# A minibinder against the pentacotripeptide-repeat region of a PRORP domain-containing protein

A tyrosine lies among leucines and methionines on the helical face of this target, the pentacotripeptide-repeat region of a PRORP domain-containing protein from Pentapetalae. Against that face sits a 67-residue minibinder, two helices joined by a loop. The structures are computed, and every effect on binding comes from a calculated assessment of the interface rather than an experiment.

Target sequence: MGKDGRLDTLMKLYMEMQGYSFRPSAPMYVSMIESYVKAGKLDAALRLWDEMKRVDFRPNFGLYTMIVESHAKSGKLDTAMSTFTDMEKAGFLPTSSTYSCLLEMHAASG

Starting binder: SRRIRELERERGENFQAFLEFNARSAKGIVSGAGDSPEGIRAFDRDAARFAREWRRINRELRRERAR

Modelled complex:
Amino acid sequence: MGKDGRLDTLMKLYMEMQGYSFRPSAPMYVSMIESYVKAGKLDAALRLWDEMKRVDFRPNFGLYTMIVESHAKSGKLDTAMSTFTDMEKAGFLPTSSTYSCLLEMHAASG
Amino acid sequence: SRRIRELERERGENFQAFLEFNARSAKGIVSGAGDSPEGIRAFDRDAARFAREWRRINRELRRERAR
């Protein structure tokens, strides 16, 4: 079973087990999202990201940056821009690196 | 009942242990630390154990709640 197969197994089991009385802690959401982003499993990371926000855990600056930049580098324009807008609304100031990622994404899409 | 509460507690503990397993395994997969044949067998064993325990607990809960 390759890396993608094991990561898919982990997410499938998570989805089967979630929905009971227990939820990940905020630090655990951060740890899981970070791992899935670093592994290139962006859809899984985004599902956990959306879940974290639905349960009213406020993502930190680093997590916002990670979601924006990972999706921008992967050409996922809608997610990157939506997350960037939310980042600013949450009071975080994007870095020059984040702006550069978005500009490069737009240039490539054009 | 007391039995139902005990099973619900076991389910929560199993879920929390699984979250720790998930985070550690994902980091290992990213770094390549778990890619040896031994590491892959350990992953398969541990993932299967979590799935079996989850299914067992829920099966017992269905039985107790139907009484």

At the start, binder F15, F18 and L19 in helix 1 surround that tyrosine, target Y14, while binder N22 hydrogen-bonds to target Y36 and the L10 backbone. The binder's loop meets target K3 and R6, and helix 2 contributes F43 and W54. Each candidate carries mutations in the binder and is compared with the reference, the best design so far.

## Helix 2 and the surface around target T9

R to K at position 11 and A to K at position 47 leave the ranking essentially unchanged. In helix 1, position 11 trades target Y20 for F22. In helix 2, binder K47 hydrogen-bonds to target T9, which alanine only grazes, but binder F43 loses its packing there. The gains and losses may cancel, and the starting design remains the reference.

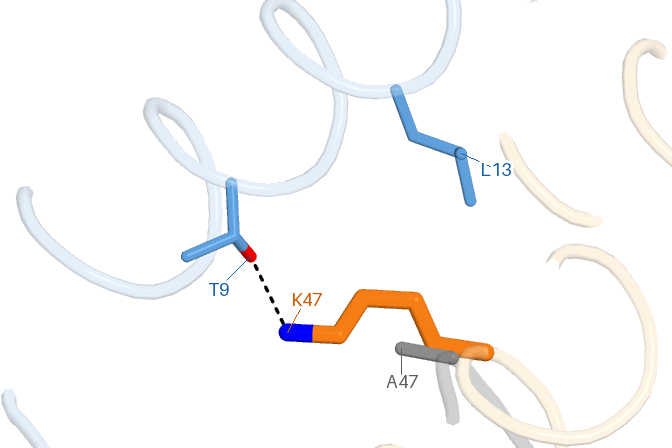
A to K at position 47 beside target T9 and L13, with the old side chain gray, the new one orange and target residues blue. Throughout, dashed lines are the polar contacts of just the one model drawn; the discussion ignores those that don't recur across predictions.

With G to M at position 12, I to D at position 40 and F to S at position 43, the candidate ranks far lower. No reliable bound arrangement emerges. Binder F43 normally covers target R6, T9 and L10, which serine is probably too small to do, although the other two mutations may share the blame.

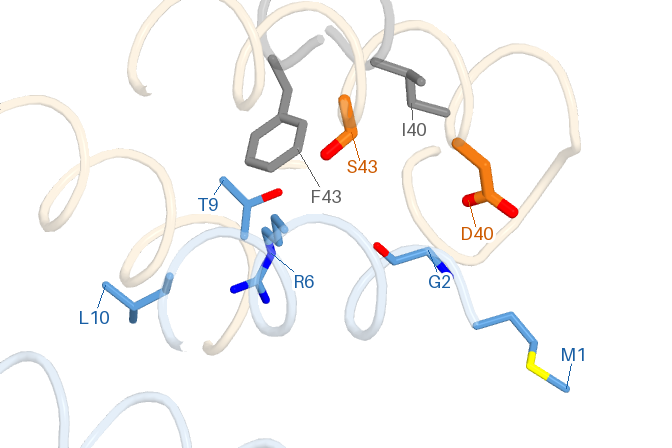
F to S at position 43 and I to D at position 40, with target M1, R6, T9 and L10.

## Helix 1 across the target's hydrophobic face

The next candidate combines F to M at position 15, L to F at position 19 and E to D at position 20, and underperforms in silico. Binder M15 keeps target M17 and F22 but lets go of Y14, Q18 and R23. Binder F19 gains target R23 and loses M32, while D20 gives up a faint contact with target M28. The reshuffled packing around target Y14 may fit less well.

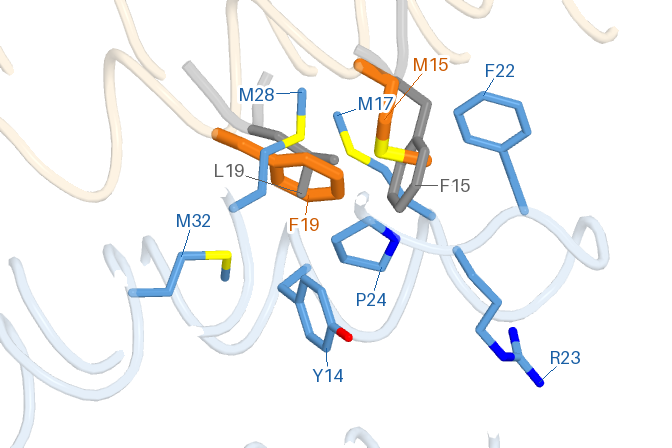
L to F at position 19 and F to M at position 15, with target Y14, M17, F22, P24 and M32.

After G to F at position 12, A to M at position 26 and V to K at position 30, the modelled interface deteriorates sharply. The binder cannot be placed with confidence. Originally, binder G12 and A26 skim the surface and V30 rests on target K38 and A39. Added bulk, or a lysine facing another lysine, could be responsible.

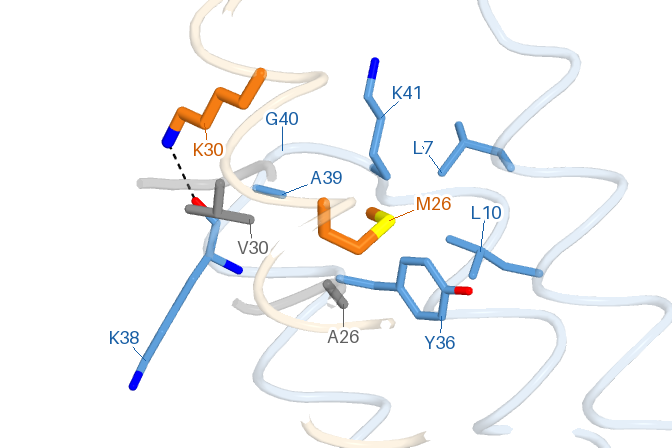
A to M at position 26 and V to K at position 30, with target L7, L10, K38 and A39.

Together, N to R at position 14, F to L at position 15 and D to Y at position 44 are predicted to destabilize the complex. Binder R14 loses a light touch on target M17, and L15 retains only target M17 and F22. In helix 2, Y44 packs on target R6 and hydrogen-bonds to its backbone, apparently without making up for the other changes.

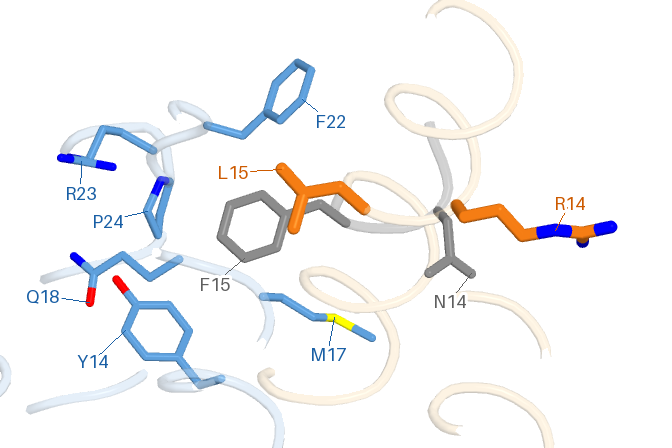
F to L at position 15 and N to R at position 14, with target Y14, M17, Q18 and F22.

A candidate with F to E at position 15 and A to I at position 47 ranks lower. Binder E15 holds only target F22, while I47 settles onto target T9. A carboxylate is costly to shield from water, so it plausibly suits this largely nonpolar patch poorly.

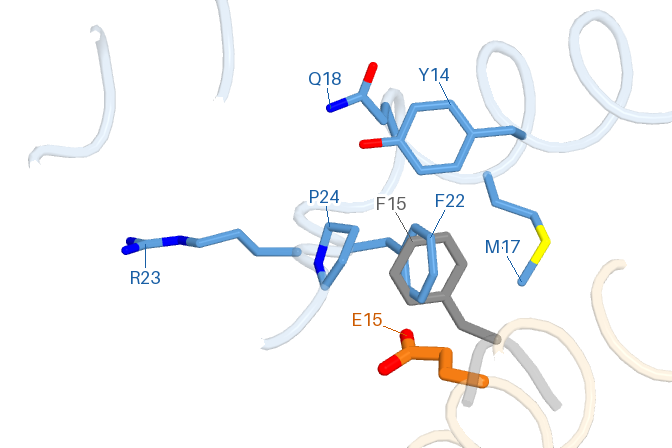
F to E at position 15, with target Y14, M17, F22 and R23.

The combination of A to M at position 26, K to R at position 27 and G to S at position 39 underperforms in silico. Binder M26 reaches target L7, L10, S35, Y36 and A39, far beyond alanine's light contact, while R27 and S39 find no lasting partner. Further along the helix, binder L19 slips off target Y14 and P24, suggesting that the methionine gains its space by shifting the helix.

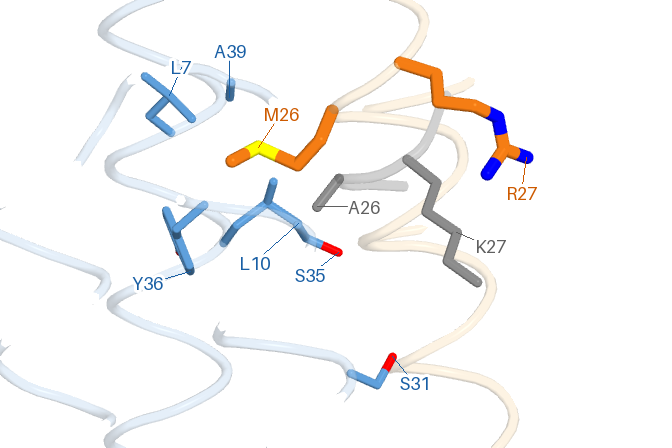
A to M at position 26 and K to R at position 27, with target L7, L10, S35 and Y36.

With F to Y at position 15 and N to Q at position 22, the modelled interface improves. Binder Y15 keeps target M17, F22 and R23 but releases Y14 and Q18. Binder Q22 gives up asparagine's hydrogen bonds and extends from target L10 to M32, and binder W54 gains target F22. Longer reach at position 22 may help, though neither mutation is tested alone. Both are carried into the new reference.

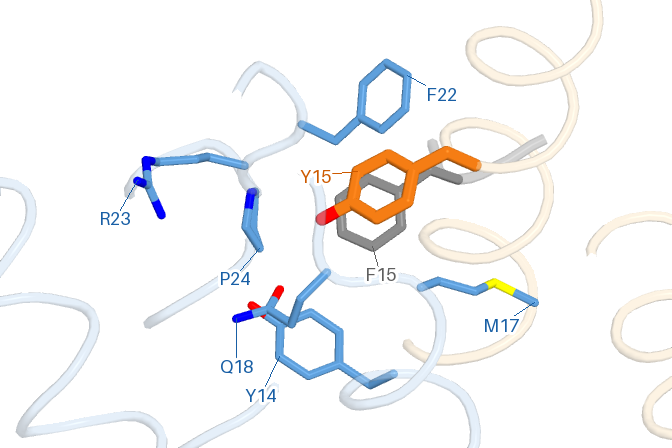
F to Y at position 15, with target Y14, M17, F22 and R23.

## Either side of the binder's loop

G to A at position 39, I to P at position 40 and N to P at position 58, all in helix 2, give a lower-ranking candidate. Binder A39 and P40 only brush the target, P58 has no steady partner, and the salt bridge from binder D35 moves from target R6 to K3. These contacts explain little. Proline lacks the backbone NH that helical hydrogen bonding uses, so strain is a possible cause.

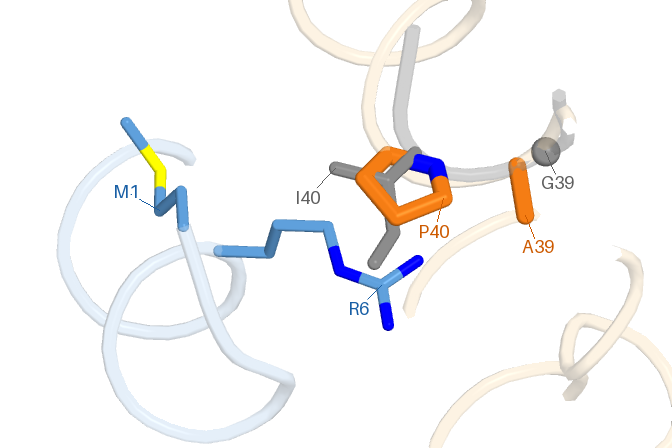
I to P at position 40 and G to A at position 39, with target M1 and R6.

Combining I to L at position 29, F to N at position 43 and F to M at position 50 is predicted to destabilize the complex. Binder L29 still packs on target K3, R6 and L7, but its backbone hydrogen bond to K3 disappears. Binder N43 loses target T9 and L10, and M50 no longer grazes target M17. As with serine earlier, a small polar residue at position 43 is a likely contributor.

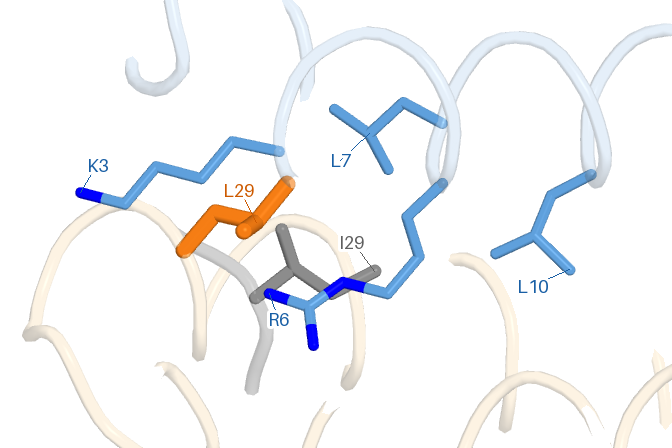
I to L at position 29, with target K3, R6, L7 and L10.

## Around target Y14, Y20 and P24

The candidate carrying G to F at position 12, Y to W at position 15 and I to W at position 29 underperforms by a wide margin in silico. Binder F12 packs on target F22. Binder W15 adds target Y14, Q18, P24 and a hydrogen bond to the R23 backbone, while W29 adds target L10. However, binder S25 and V30 lose target L10 and S35, respectively, so the large rings may disturb how the helix sits.

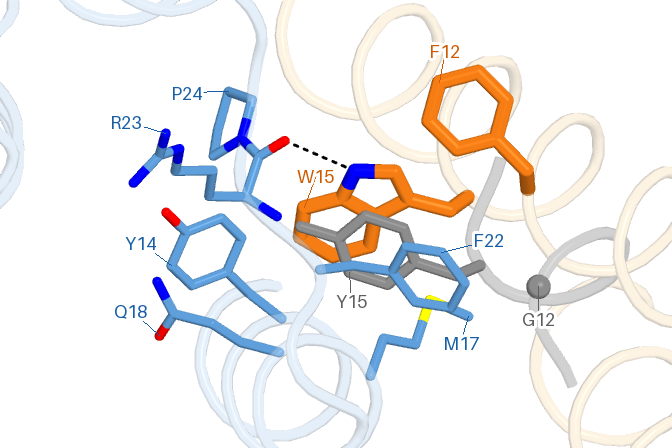
Y to W at position 15 and G to F at position 12, with target Y14, F22, R23 and P24.

R to K at position 11, Y to F at position 15 and S to F at position 25 make the modelled interface deteriorate severely. Binder K11 keeps target F22, and F15 regains target Y14. Binder F25 spreads from target L10 onto R6 and L7, while binder I29 loses target R6. Since the other two substitutions appear in an earlier neutral candidate, crowding at position 25 is the leading suspect.

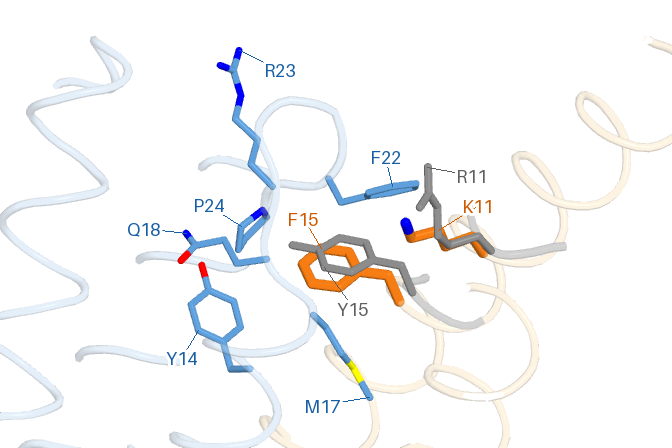
Y to F at position 15 and R to K at position 11, with target Y14, M17, F22 and R23.

On its own, N to P at position 58 ranks far lower. The proline gains packing on target Y20, where asparagine has no steady contact, but binder L19 loses target Y14 and P24. A distorted helix 2 could pass the disturbance across the interface. Why the earlier candidate containing this proline suffers less is unclear.

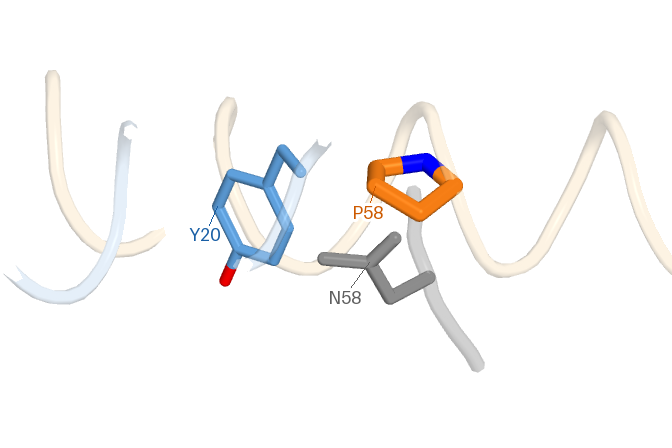
N to P at position 58, beside target Y20.

The single mutation L to W at position 19 is predicted to destabilize the complex. Tryptophan keeps leucine's contacts with target Y14 and P24 and adds M28, Y29 and M32, while binder W54 loses target F22. Taken with the earlier phenylalanine, this suggests that the hollow suits a compact aliphatic side chain better than a ring.

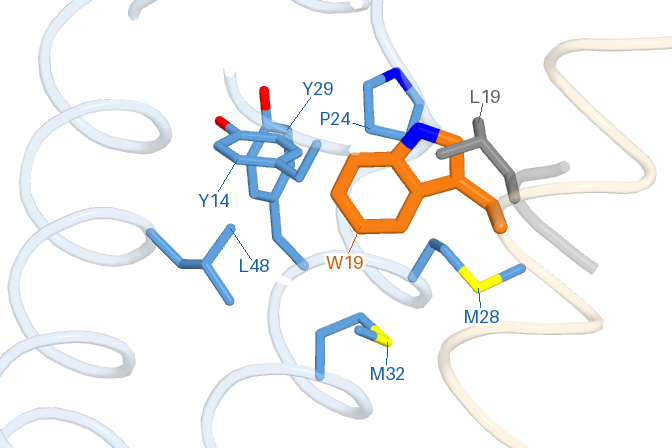
L to W at position 19, with target Y14, P24, M28, Y29 and M32.

## Around target M17, Y36 and S31

With Q to F at position 22, G to A at position 28 and G to A at position 39, the candidate outperforms the reference in silico. Binder F22 keeps target L10 and M32 and adds Y14 and Y36, setting a nonpolar ring in a hydrophobic, aromatic pocket. Neither alanine contacts the target steadily, but both may firm up their helices, so the credit cannot be divided. All three mutations join the reference.

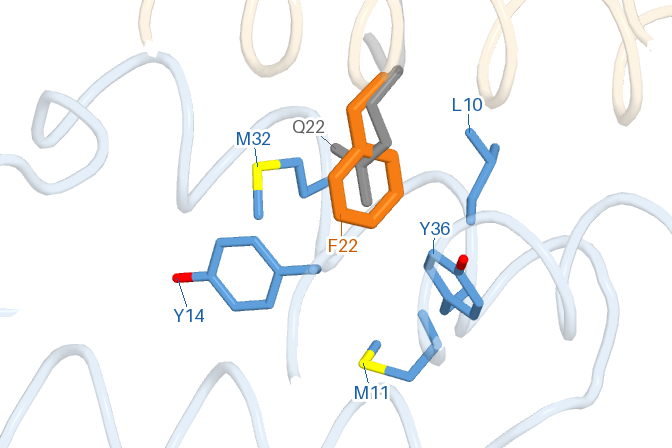
Q to F at position 22, with target L10, Y14, M32 and Y36.

Y to Q at position 15 and A to L at position 51 leave the modelled interface about as good as before. Binder Q15 stays on target F22 and replaces packing on target M17 with hydrogen bonds to the M17 and G19 backbones. Binder L51 turns a light touch on target L13 into packing. A ring at position 15 thus seems dispensable in this setting, but the reference stays unchanged.

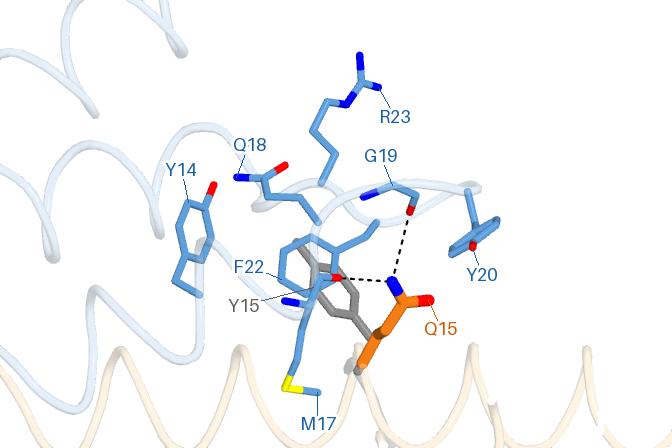
Y to Q at position 15, with target M17, G19 and F22.

Pairing Y to D at position 15 with F to Y at position 22 gives a lower rank. Binder D15 loses target M17, and, like glutamate earlier, holds only target F22. Binder Y22 preserves the pocket contacts and adds a hydrogen bond to target Y36. The cost could come from the acid, from burying a hydroxyl, or from both.

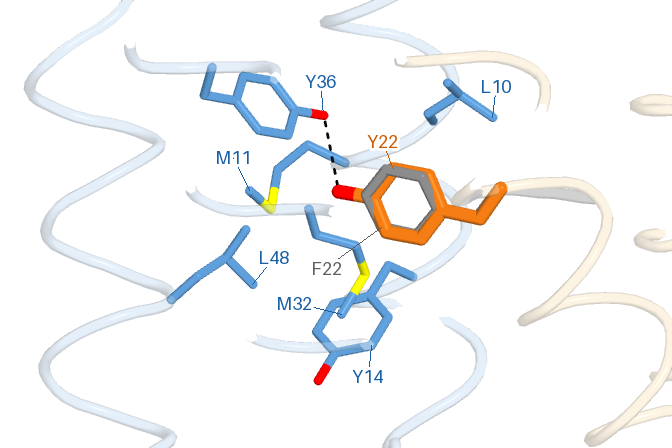
F to Y at position 22, with target L10, Y14, M32 and Y36.

When F to W at position 22 accompanies F to W at position 43, the modelled interface deteriorates. Binder W22 additionally reaches target M11 and L48 and hydrogen-bonds to Y36, and W43 adds target M1. Binder S25 loses target L10, hinting that the larger rings push the helix outward.

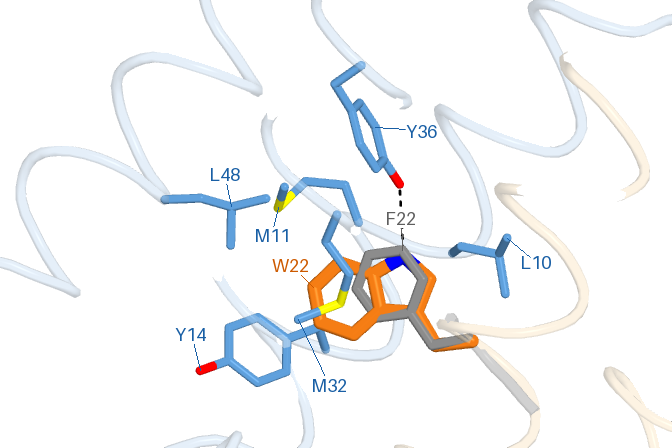
F to W at position 22, with target L10, M11, Y36 and L48.

A to D at position 23, made alone, is predicted to stabilize the complex. Alanine hardly reaches target M28 and S31, whereas aspartate packs on M28 and hydrogen-bonds to S31. Binder K27 also gains a hydrogen bond to that serine. The acid probably suits this edge because it finds a polar partner. This candidate becomes the reference.

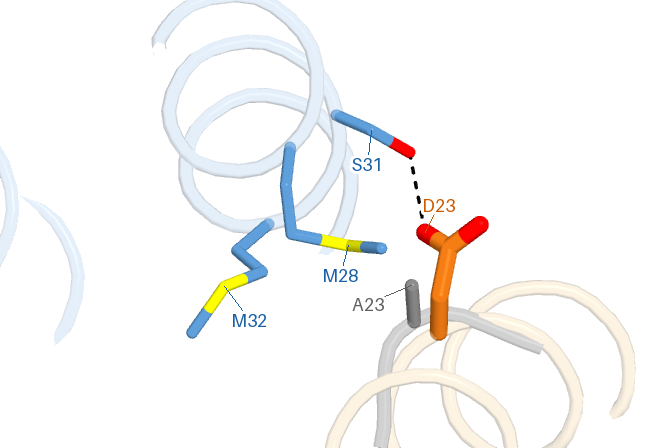
A to D at position 23, with target M28, S31 and M32.

## The interface as a whole

The best design overall ranks far higher than the start and has a confidently predicted interface. It carries the new residues Y15, F22, D23, A28 and A39.

Final binder: SRRIRELERERGENYQAFLEFFDRSAKAIVSGAGDSPEAIRAFDRDAARFAREWRRINRELRRERAR

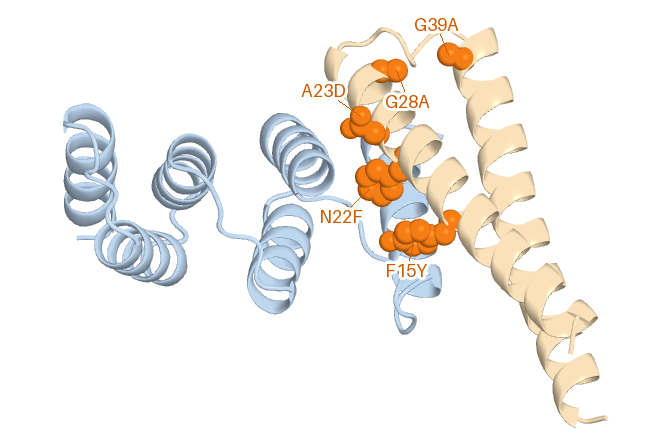
The final complex, with the target pale blue, the binder pale orange and side chains that differ from the start as orange spheres.

The predictions favor a closely fitted hydrophobic core. Binder F18 covers target L13, Y14 and M17, leucine at position 19 meets target Y14 and P24, and phenylalanine at position 22 fills the pocket between target L10, Y14, M32 and Y36. Binder I29 and F43 supply nonpolar packing around target R6, and W54 lies against target M17, Y20 and F22. Position 15 accepts tyrosine, or glutamine when accompanied by L51.

At the rim, the models favor polar residues with partners. Binder D23 and K27 bond to target S31, and the final design also pairs binder D35 with target K3 and R6, and binder R55 with target E16.

The clearest predicted liabilities are proline at position 58 and tryptophan at position 19. Evidence from combined mutations also argues against acids at position 15, small polar residues at 43, rings larger than phenylalanine at 22, and added bulk at 12, 25, 26 or 29. In these models, extra contacts often fail to pay when neighboring residues lose their own.